Q: The target is the glucose-specific EIIA component of the PTS system from Psittacicella: MGLLKAIFDFFNKPNETTVTVYAPLSGEVLAIEDVSDIVFSDLILGDGIAIKPDLEQKYVVSPVDGTVVQLYQTQHAVMLSTPPGLNIFIHVGFNTFTLRGQCFNSLVALDQKVKLTEALLEVDFNLIAAKNLETVTPIVVSNLNDKFEIVEKLSAGARVEAGITPIYKIKFKR

The starting antibody Fv, numbered sequentially along each chain, is: VH: DVQLQESGPSLVKPSQTLSLTCSVTGDSITGKSWSWIRKFPGNRLEYMGYVDKKGSSNYNPSLKSRISITRDTSKNQYYLDLNSVTTEDTATYYCANLGHNYWGQGTLVTVSA VL: DIVLTQSPATLSVTPGNSVSLSCRASQSYLGFAHWYQQKSHESPRLLIKATSTLMSGIPSRFSGSGSGTDFTLSINSVETEDFGMYFCQQYNDYLLTFGGGTKLEIK

Structure prediction before any mutation:
């Protein structure tokens, strides 16, 4: 191994690749394992956290810079892809598919590029609660594999502000 | 390592209750959800229901009038009771946790007079 | 209610050839599909999580794709150990639903 190669490698190392995921809603953090829906609490759809939203807000905002890769006719969820190809899935409430689109309005289109804090969904949280449905909103990485890990998750009970508070980071494993 | 083992009768008469036990070793059943799935002779799988980490149960609507899933955390076991069985309930029954990909070996239960 | 239709019901293949298995949902709910393999006298084995995420220890000849209501499991260069049943699985609300299965058998 030559000294010149070592010097070259040091100056040409790839930048660290860590994705910071921000709160898409203001509210209180819950551990994803503690939510009432088995599909989320058993990590079937991925790992992350959930937020119990403050009910007076109107918007779910983008937690990352990314691209909309999945939307729903019932408008209660959205999936974003963020470099280097991680999928962030946001699902408003539980059993909210049964509302058949009531309480929801998607503000973005499939394949649309979005910036951190850009509004994704318009939501009537008070009406969801009035229909006796939970408003707890999972935010999970749906395509986590052996190359990635979630780090720096906020603890249950922490307060978060939409578009401002980091909720977890995704780090590449070596 | 975590292991799940189904136990119970292999033969049950029509109109009786089918009762199965899942014994879990290598981990506590507390803090996780635990499911029952069955496979019919035609190779169709049916999700039957689960007991959640709080001990509350949720059932496939097609079975809701006849099914009970319960647990005993002191024995590290959970249970399936299926009432009023018919020959159409003949199947291999699995206990599972789908999120962690834990499955039992399965137990064949035949419902026959 | 969401019904999952898998096709074909039976697929006969010579080892070394590639195949694709189809899963179609009667409506789009969350737009994810999980894929399970079940060999004779064995428990189901999760191959692919959330449409395209290959599980640890599963050979790279398996891949998944799809969105909305249409999902595909692909097996490149089928090996003799791959024969058995394949199930897709989805959920709507709390209910987890399996497809009817595809039997992969030797030609």
């Amino acid at each position: 191994m030559g000294l010149l190669k070592a010097i070259f490698d040091f100056f040409n190392k790839p930048n660290e690749t860590t994705v910071t995921v921000y709160a898409p809603l203001s509210g209180e953090v819950l551990a994803i394992e503690d939510v009432s829906d088995i599909v989320f609490s058993d990590l079937i759809l991925g790992d992350g956290i959930a937020i119990k939203p403050d009910l007076e807000q109107k918007y779910v905002v983008s937690p990352v810079d990314g691209t909309v890769v999945q939307l729903y006719q019932t408008q209660h969820a959205v999936m974003l892809s963020t470099p280097p190809g991680l999928n962030i899935f946001i699902h408003v409430g539980f059993n909210t598919f049964t509302l058949r689109g009531q309480c929801f309005n998607s503000l973005v289109a499939l394949d649309q590029k979005v910036k951190l804090t850009e509004a994704l969904l318009e939501v009537d949280f008070n009406l969801i609660a009035a229909k006796n449905l939970e408003t707890v909103t999972p935010i999970v990485v749906s395509n986590l594999n052996d190359k990635f890990e979630i780090v720096e998750k906020l603890s249950a009970g922490a307060r978060v502000e939409a578009g401002i508070t980091p909720i977890y980071k995704i780090k590449f494993k070596r | 390592d975590v292991q799940l083992q189904e136990s119970g009768p292999s033969l049950v008469k029509p109109s009786q209750t089918l009762s199965l036990t899942c014994s879990v070793t290598g981990d506590s059943i507390t803090g996780k959800s635990w499911s029952w799935i069955r496979k019919f002779p035609g190779n169709r799988l049916e999700y039957m229901g689960y007991v959640d980490k709080k001990g509350s149960s949720n059932y496939n609507p097609s079975l809701k009038s006849r099914i009970s899933i319960t647990r005993d955390t002191s024995k590290n076991q959970y249970y399936l009771d299926l009432n009023s069985v018919t020959t159409e309930d003949t199947a291999t029954y699995y206990c599972a946790n789908l999120g962690h990909n834990y499955w039992g070996q399965g137990t064949l239960v035949t419902v026959s007079a | 209610d969401i019904v999952l239709t898998q096709s074909p019901a039976t697929l006969s293949v010579t080892p070394g050839n590639s195949v694709s298995l189809s899963c179609r949902a009667s409506q789009s709910y969350l737009g994810f599909a999980h894929w399970y393999q079940q060999k004779s006298h064995e428990s189901p084995r999760l191959l692919i999580k959330a449409t395209s995420t290959l599980m640890s220890g599963i050979p790279s000849r398996f891949s998944g794709s799809g969105s909305g209501t249409d999902f595909t499991l692909s097996i490149n260069s089928v090996e003799t150990e791959d024969f058995g049943m394949y199930f897709c699985q989805q959920y709507n609300d709390y209910l987890l639903t399996f497809g009817g299965g595809t039997k992969l058998e030797i030609k």

A: All structures here are models, so every effect on binding is computed rather than measured.

Q: What happens in the first trial, VL Y29V + K49M?

A: The calculation strongly disfavors it, and the starting design remains the template. VL Y29 in CDR-L1 rests against target F97, while framework residue VL K49 grazes target L43 and I44. The mutant cannot be placed reliably, so whether losing the ring or the charge matters more is unclear.

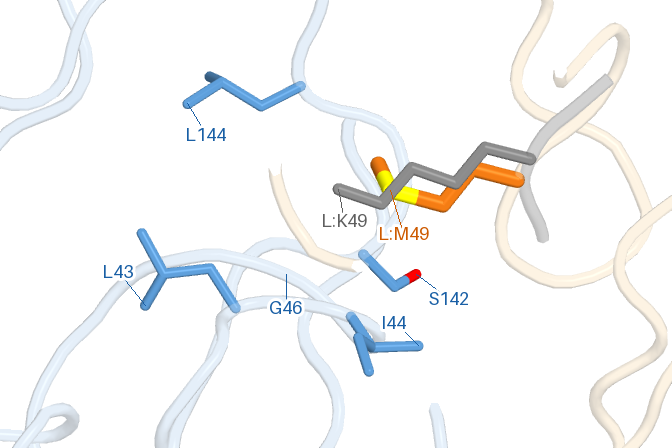
VL K49M near target L43 and I44, with the old side chain gray, the new one orange and target residues blue. Only one of the repeated predictions is pictured each time, with dashes for its possible hydrogen bonds; the text counts only contacts that most of the models share.

Q: What about VL Y91I, in CDR-L3?

A: It is predicted to improve binding and becomes the template. Isoleucine meets the same hydrophobic residues as tyrosine did, target V39, I44 and L45, and the backbone of VH S33 gains a hydrogen bond to target D42. A smaller nonpolar side chain may let the antibody settle better on this patch.

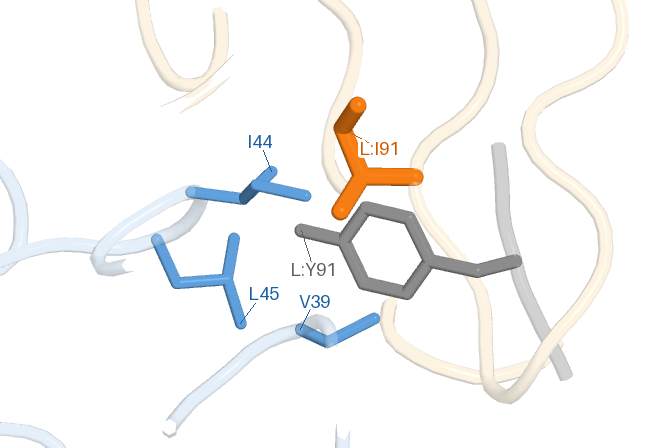
VL Y91I with target V39, I44 and L45.

Q: And VH N97L + VL T53Y?

A: This pair is disfavored, so the template stands. Leucine in CDR-H3 cannot make the hydrogen bond that VH N97 gives target D42, and the VH S33 bond to D42 goes too. In CDR-L2, tyrosine at VL 53 trades target N143 for L144 and N145. Depriving a carboxylate of partners is a plausible cost, though either mutation could be responsible.

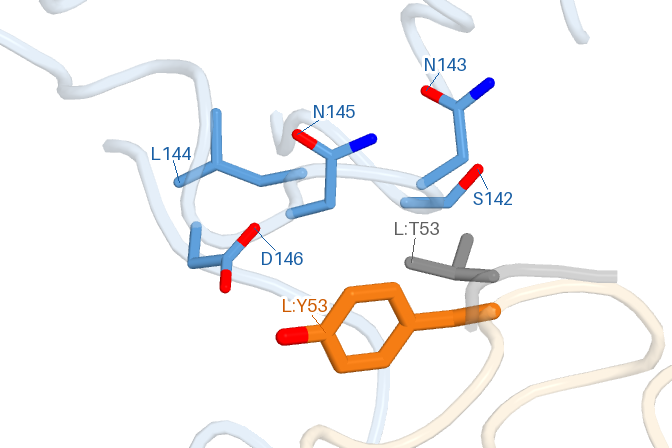
VL T53Y beside target N143, L144 and N145.

Q: How does VL T53V + D93R fare?

A: Predicted binding is essentially unchanged, and neither mutation is kept. Valine, shaped like threonine, still touches target N143. In CDR-L3, VL D93 sits near the like charge of target D37, and arginine lies against that residue instead. Removing the repulsion sounds useful, but brings no net gain here.

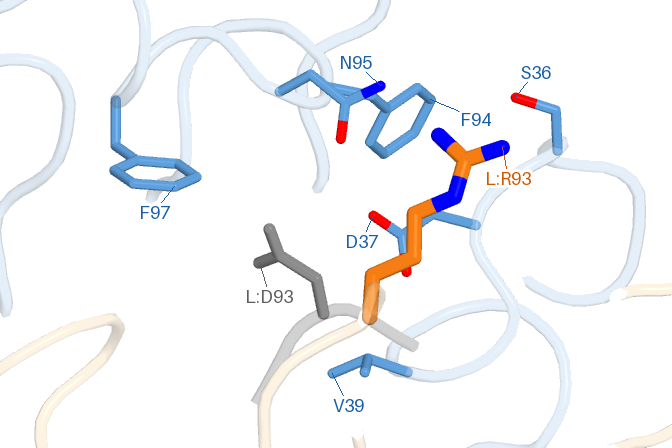
VL D93R near target D37 and V39.

Q: What does VL L30Y do in CDR-L1?

A: The calculation is indifferent, and leucine stays. The backbone hydrogen bond to target Y72 persists, while tyrosine adds a hydrogen bond to target D37 and reaches V39, F40, L45 and H91. The contacts do not explain why this earns nothing.

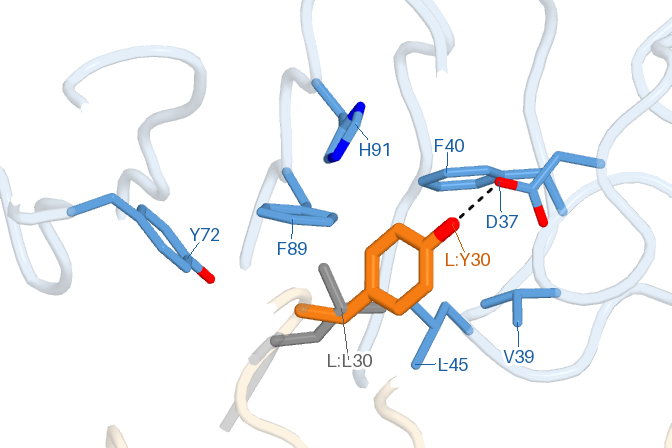
VL L30Y among target D37, V39, F40, L45, Y72 and H91.

Q: What about VH S33Y + G99N?

A: These are predicted to impair binding greatly and are dropped. VH S33 in CDR-H1 touches target I38 and bonds to D42 through its backbone. Tyrosine keeps I38 and hydrogen-bonds to target S41, but loses that backbone bond. In CDR-H3, asparagine replaces a glycine that only brushes the target and bonds to the backbone of D42, while VH N97 loses its own bond there. VL D93 gains contacts with target H91, N95 and F97. Added bulk around D42 may be shifting the antibody into a poorer fit.

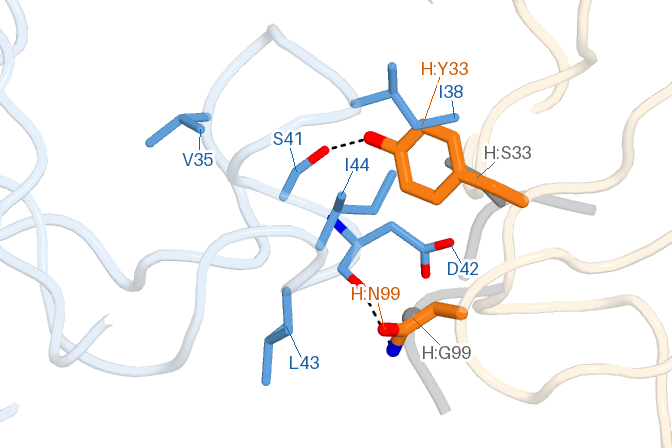
VH S33Y + G99N around target I38, S41 and D42.

Q: And VL I91K + D93R, both in CDR-L3?

A: The calculation favors this pair, which becomes the template. Lysine keeps target V39, gives up I44 and L45, and forms a salt bridge with D37. Arginine touches target T98 and removes the negative charge near D37. VL K49 and A50 now cover target I44 and L45, although VH S33 and N97 lose their bonds to D42. Better charge matching probably helps. The earlier neutral trial containing VL D93R points toward the lysine or the combination, without isolating either.

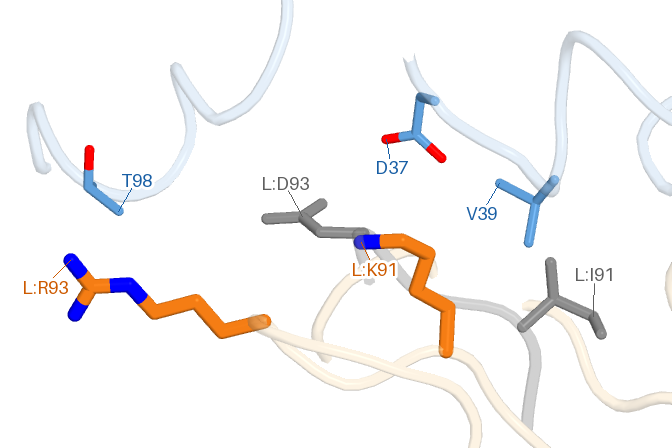
VL I91K + D93R with target D37, V39 and T98, the old binder overlaid on the new pose.

Q: What comes of VL Y29E?

A: It makes no appreciable predicted difference and is not kept. Glutamate lies against target F97 as tyrosine does, so this contact seems not to need a ring. That casts some suspicion on VL K49M in the first trial, though valine at VL 29 might behave differently.

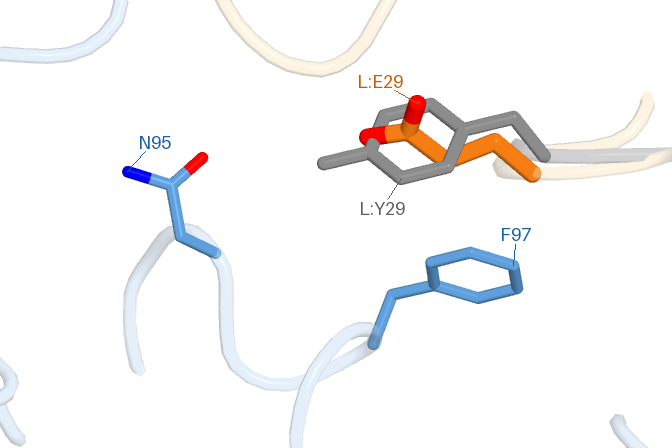
VL Y29E next to target N95 and F97.

Q: How about VH Y50W + VL F32P?

A: Binding is predicted to suffer badly, so the template holds. In CDR-H2, tryptophan retains the tyrosine's contact with target I38. VL F32 in CDR-L1 spans target L45, M79, F89 and S142, but proline reaches only L45. The VL L30 bond to target Y72 and the VH S33 contact with I38 vanish, and new contacts with target Q73, N95 and F97 evidently fail to compensate. Uncovering the hydrophobic patch is the likeliest cause.

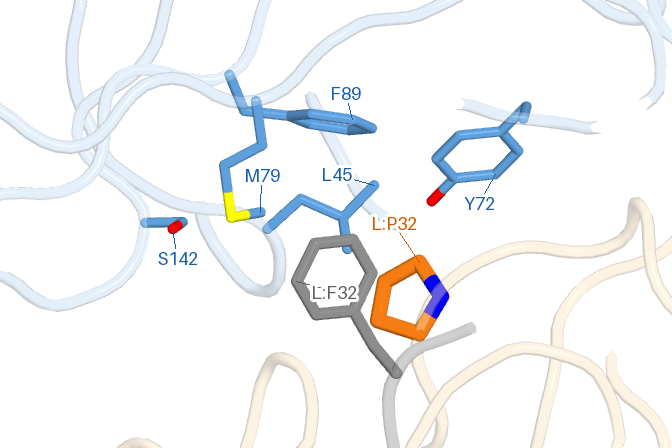
VL F32P facing target L45, M79, F89 and S142.

Q: What happens with VL K49G + L96V?

A: They are heavily disfavored and set aside. In the template, VL K49 hydrogen-bonds to the backbone of target L43 and leans on I44, whereas VL L96 in CDR-L3 only skims V39. The mutant has no dependable modeled position. Glycine would remove both lysine interactions, and this second setback involving VL K49 suggests it matters, though each came with another mutation.

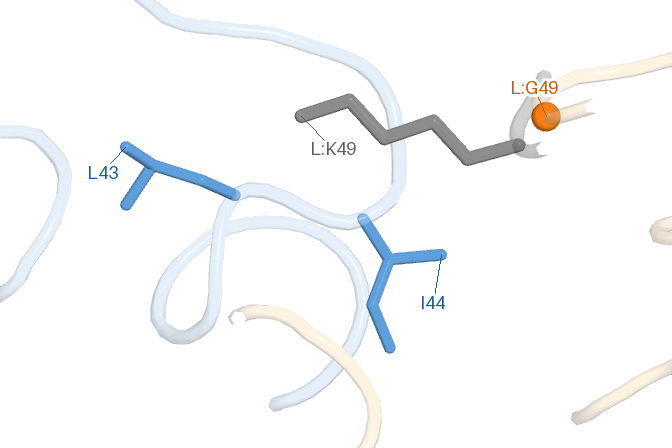
VL K49G beside target L43 and I44.

Q: And VH S33F + L98E?

A: A large loss of binding is predicted, and neither is retained. VH S33 touches target I38, and VH L98 in CDR-H3 lies just within reach of D42 and I44. No trustworthy complex emerges, so explanations are tentative: a ring may crowd VH 33, as suspected for tyrosine, and glutamate may repel target D42.

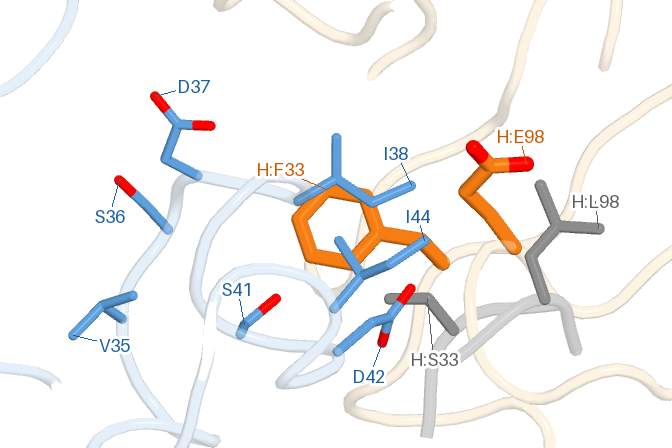
VH S33F + L98E near target I38, D42 and I44.

Q: What about VL Y29H + F32T?

A: The calculation comes down hard against them, leaving the template intact. Histidine still meets target F97, but threonine hardly reaches L45 and abandons M79, F89 and S142. VL A50 also loses target L45 and VH S33 loses I38, while VL K91 gains a hydrogen bond to N95. Since VL 29 tolerates glutamate, losing the phenylalanine is again the more probable cause.

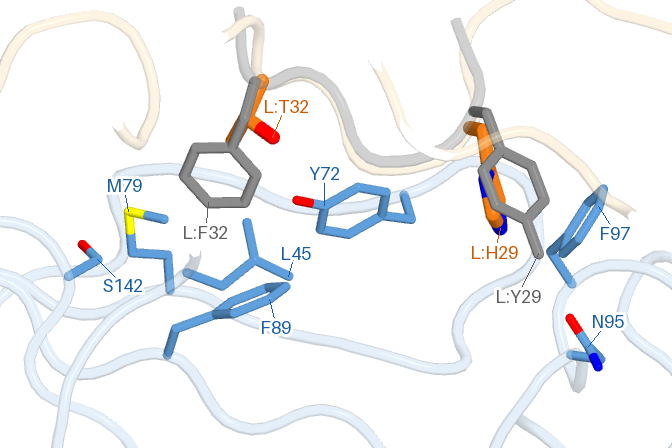
VL Y29H + F32T with target L45, M79, F89 and F97.

Q: How does VL L96F fare alone?

A: It is predicted to impair binding, so leucine remains. Phenylalanine turns a faint touch on target V39 into contact with I38, V39 and I44, and VH N97 regains its bond to D42. Those gains do not account for the result; perhaps the ring strains the fit.

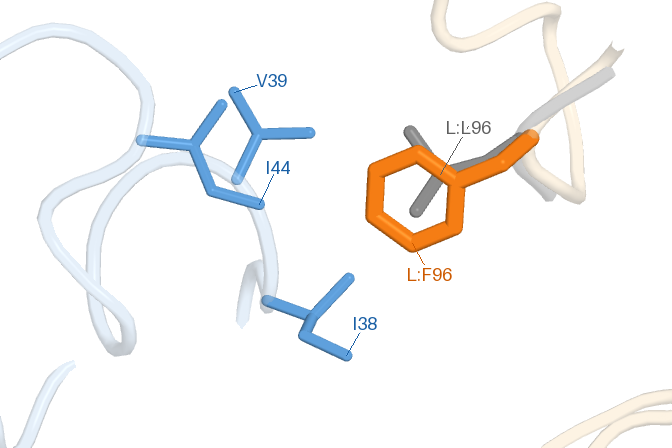
VL L96F against target I38, V39 and I44.

Q: And VH K32R + L98A?

A: This pair is favored and becomes the template. In CDR-H1, VH K32 has no lasting target contact, while arginine just reaches target D42. Alanine, like leucine, only grazes the target. The main changes are nearby: VH S33 bonds to D42 through both backbone and side chain, and VH K53 bonds to the backbone of target S41. Lost are the VH K53 salt bridge to target D34, the VH S33 contact with I38 and the VL H34 contact with I44. Less bulk and a closer positive charge may together accommodate D42 better.

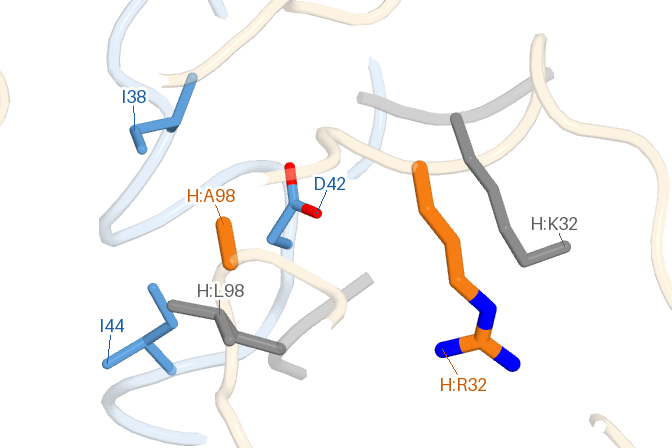
VH K32R + L98A near target I38, D42 and I44.

Q: Which design is best overall?

A: That last template, carrying VH K32R + L98A and VL Y91K + D93R relative to the start. It is predicted to bind far better, with a confidently modeled interface: VH: DVQLQESGPSLVKPSQTLSLTCSVTGDSITGRSWSWIRKFPGNRLEYMGYVDKKGSSNYNPSLKSRISITRDTSKNQYYLDLNSVTTEDTATYYCANAGHNYWGQGTLVTVSA VL: DIVLTQSPATLSVTPGNSVSLSCRASQSYLGFAHWYQQKSHESPRLLIKATSTLMSGIPSRFSGSGSGTDFTLSINSVETEDFGMYFCQQKNRYLLTFGGGTKLEIK

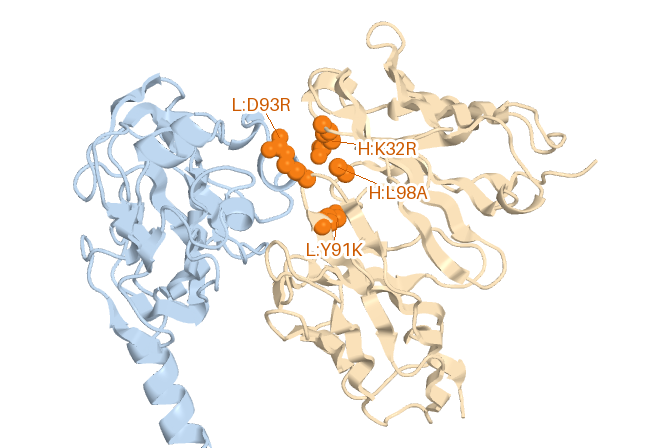
The final complex, with the target pale blue, the binder pale orange and side chains that differ from the start as orange spheres.

Q: What does this target want from a binder?

A: The predictions favor covering its hydrophobic surface while giving its acidic residues suitable partners. An aromatic VL F32 covers target L45, M79 and F89, VH Y50 meets I38, and VL L30 touches V39 while its backbone bonds to Y72. A small, polar VH S33 bonds to target D42, with alanine at VH 98 and arginine at VH 32 nearby. VH K53 bonds to the backbone of target E33 and S41, VL K49 to that of L43, and VL T53 to that of S142.

Positive side chains at VL 91 and 93 are favored together, although in the final model VL K91 lies on target I44 without its salt bridge and VL R93 touches D37 and bonds to the backbone of S36. VL 29 and 30 allow some variation.

The predictions argue against a ring at VL 96 and, on the evidence of paired mutations, against shrinking VL F32, replacing VL K49, or putting aromatic bulk at VH 33 or negative charge near target D42. Extra contacts alone do not reliably improve predicted binding.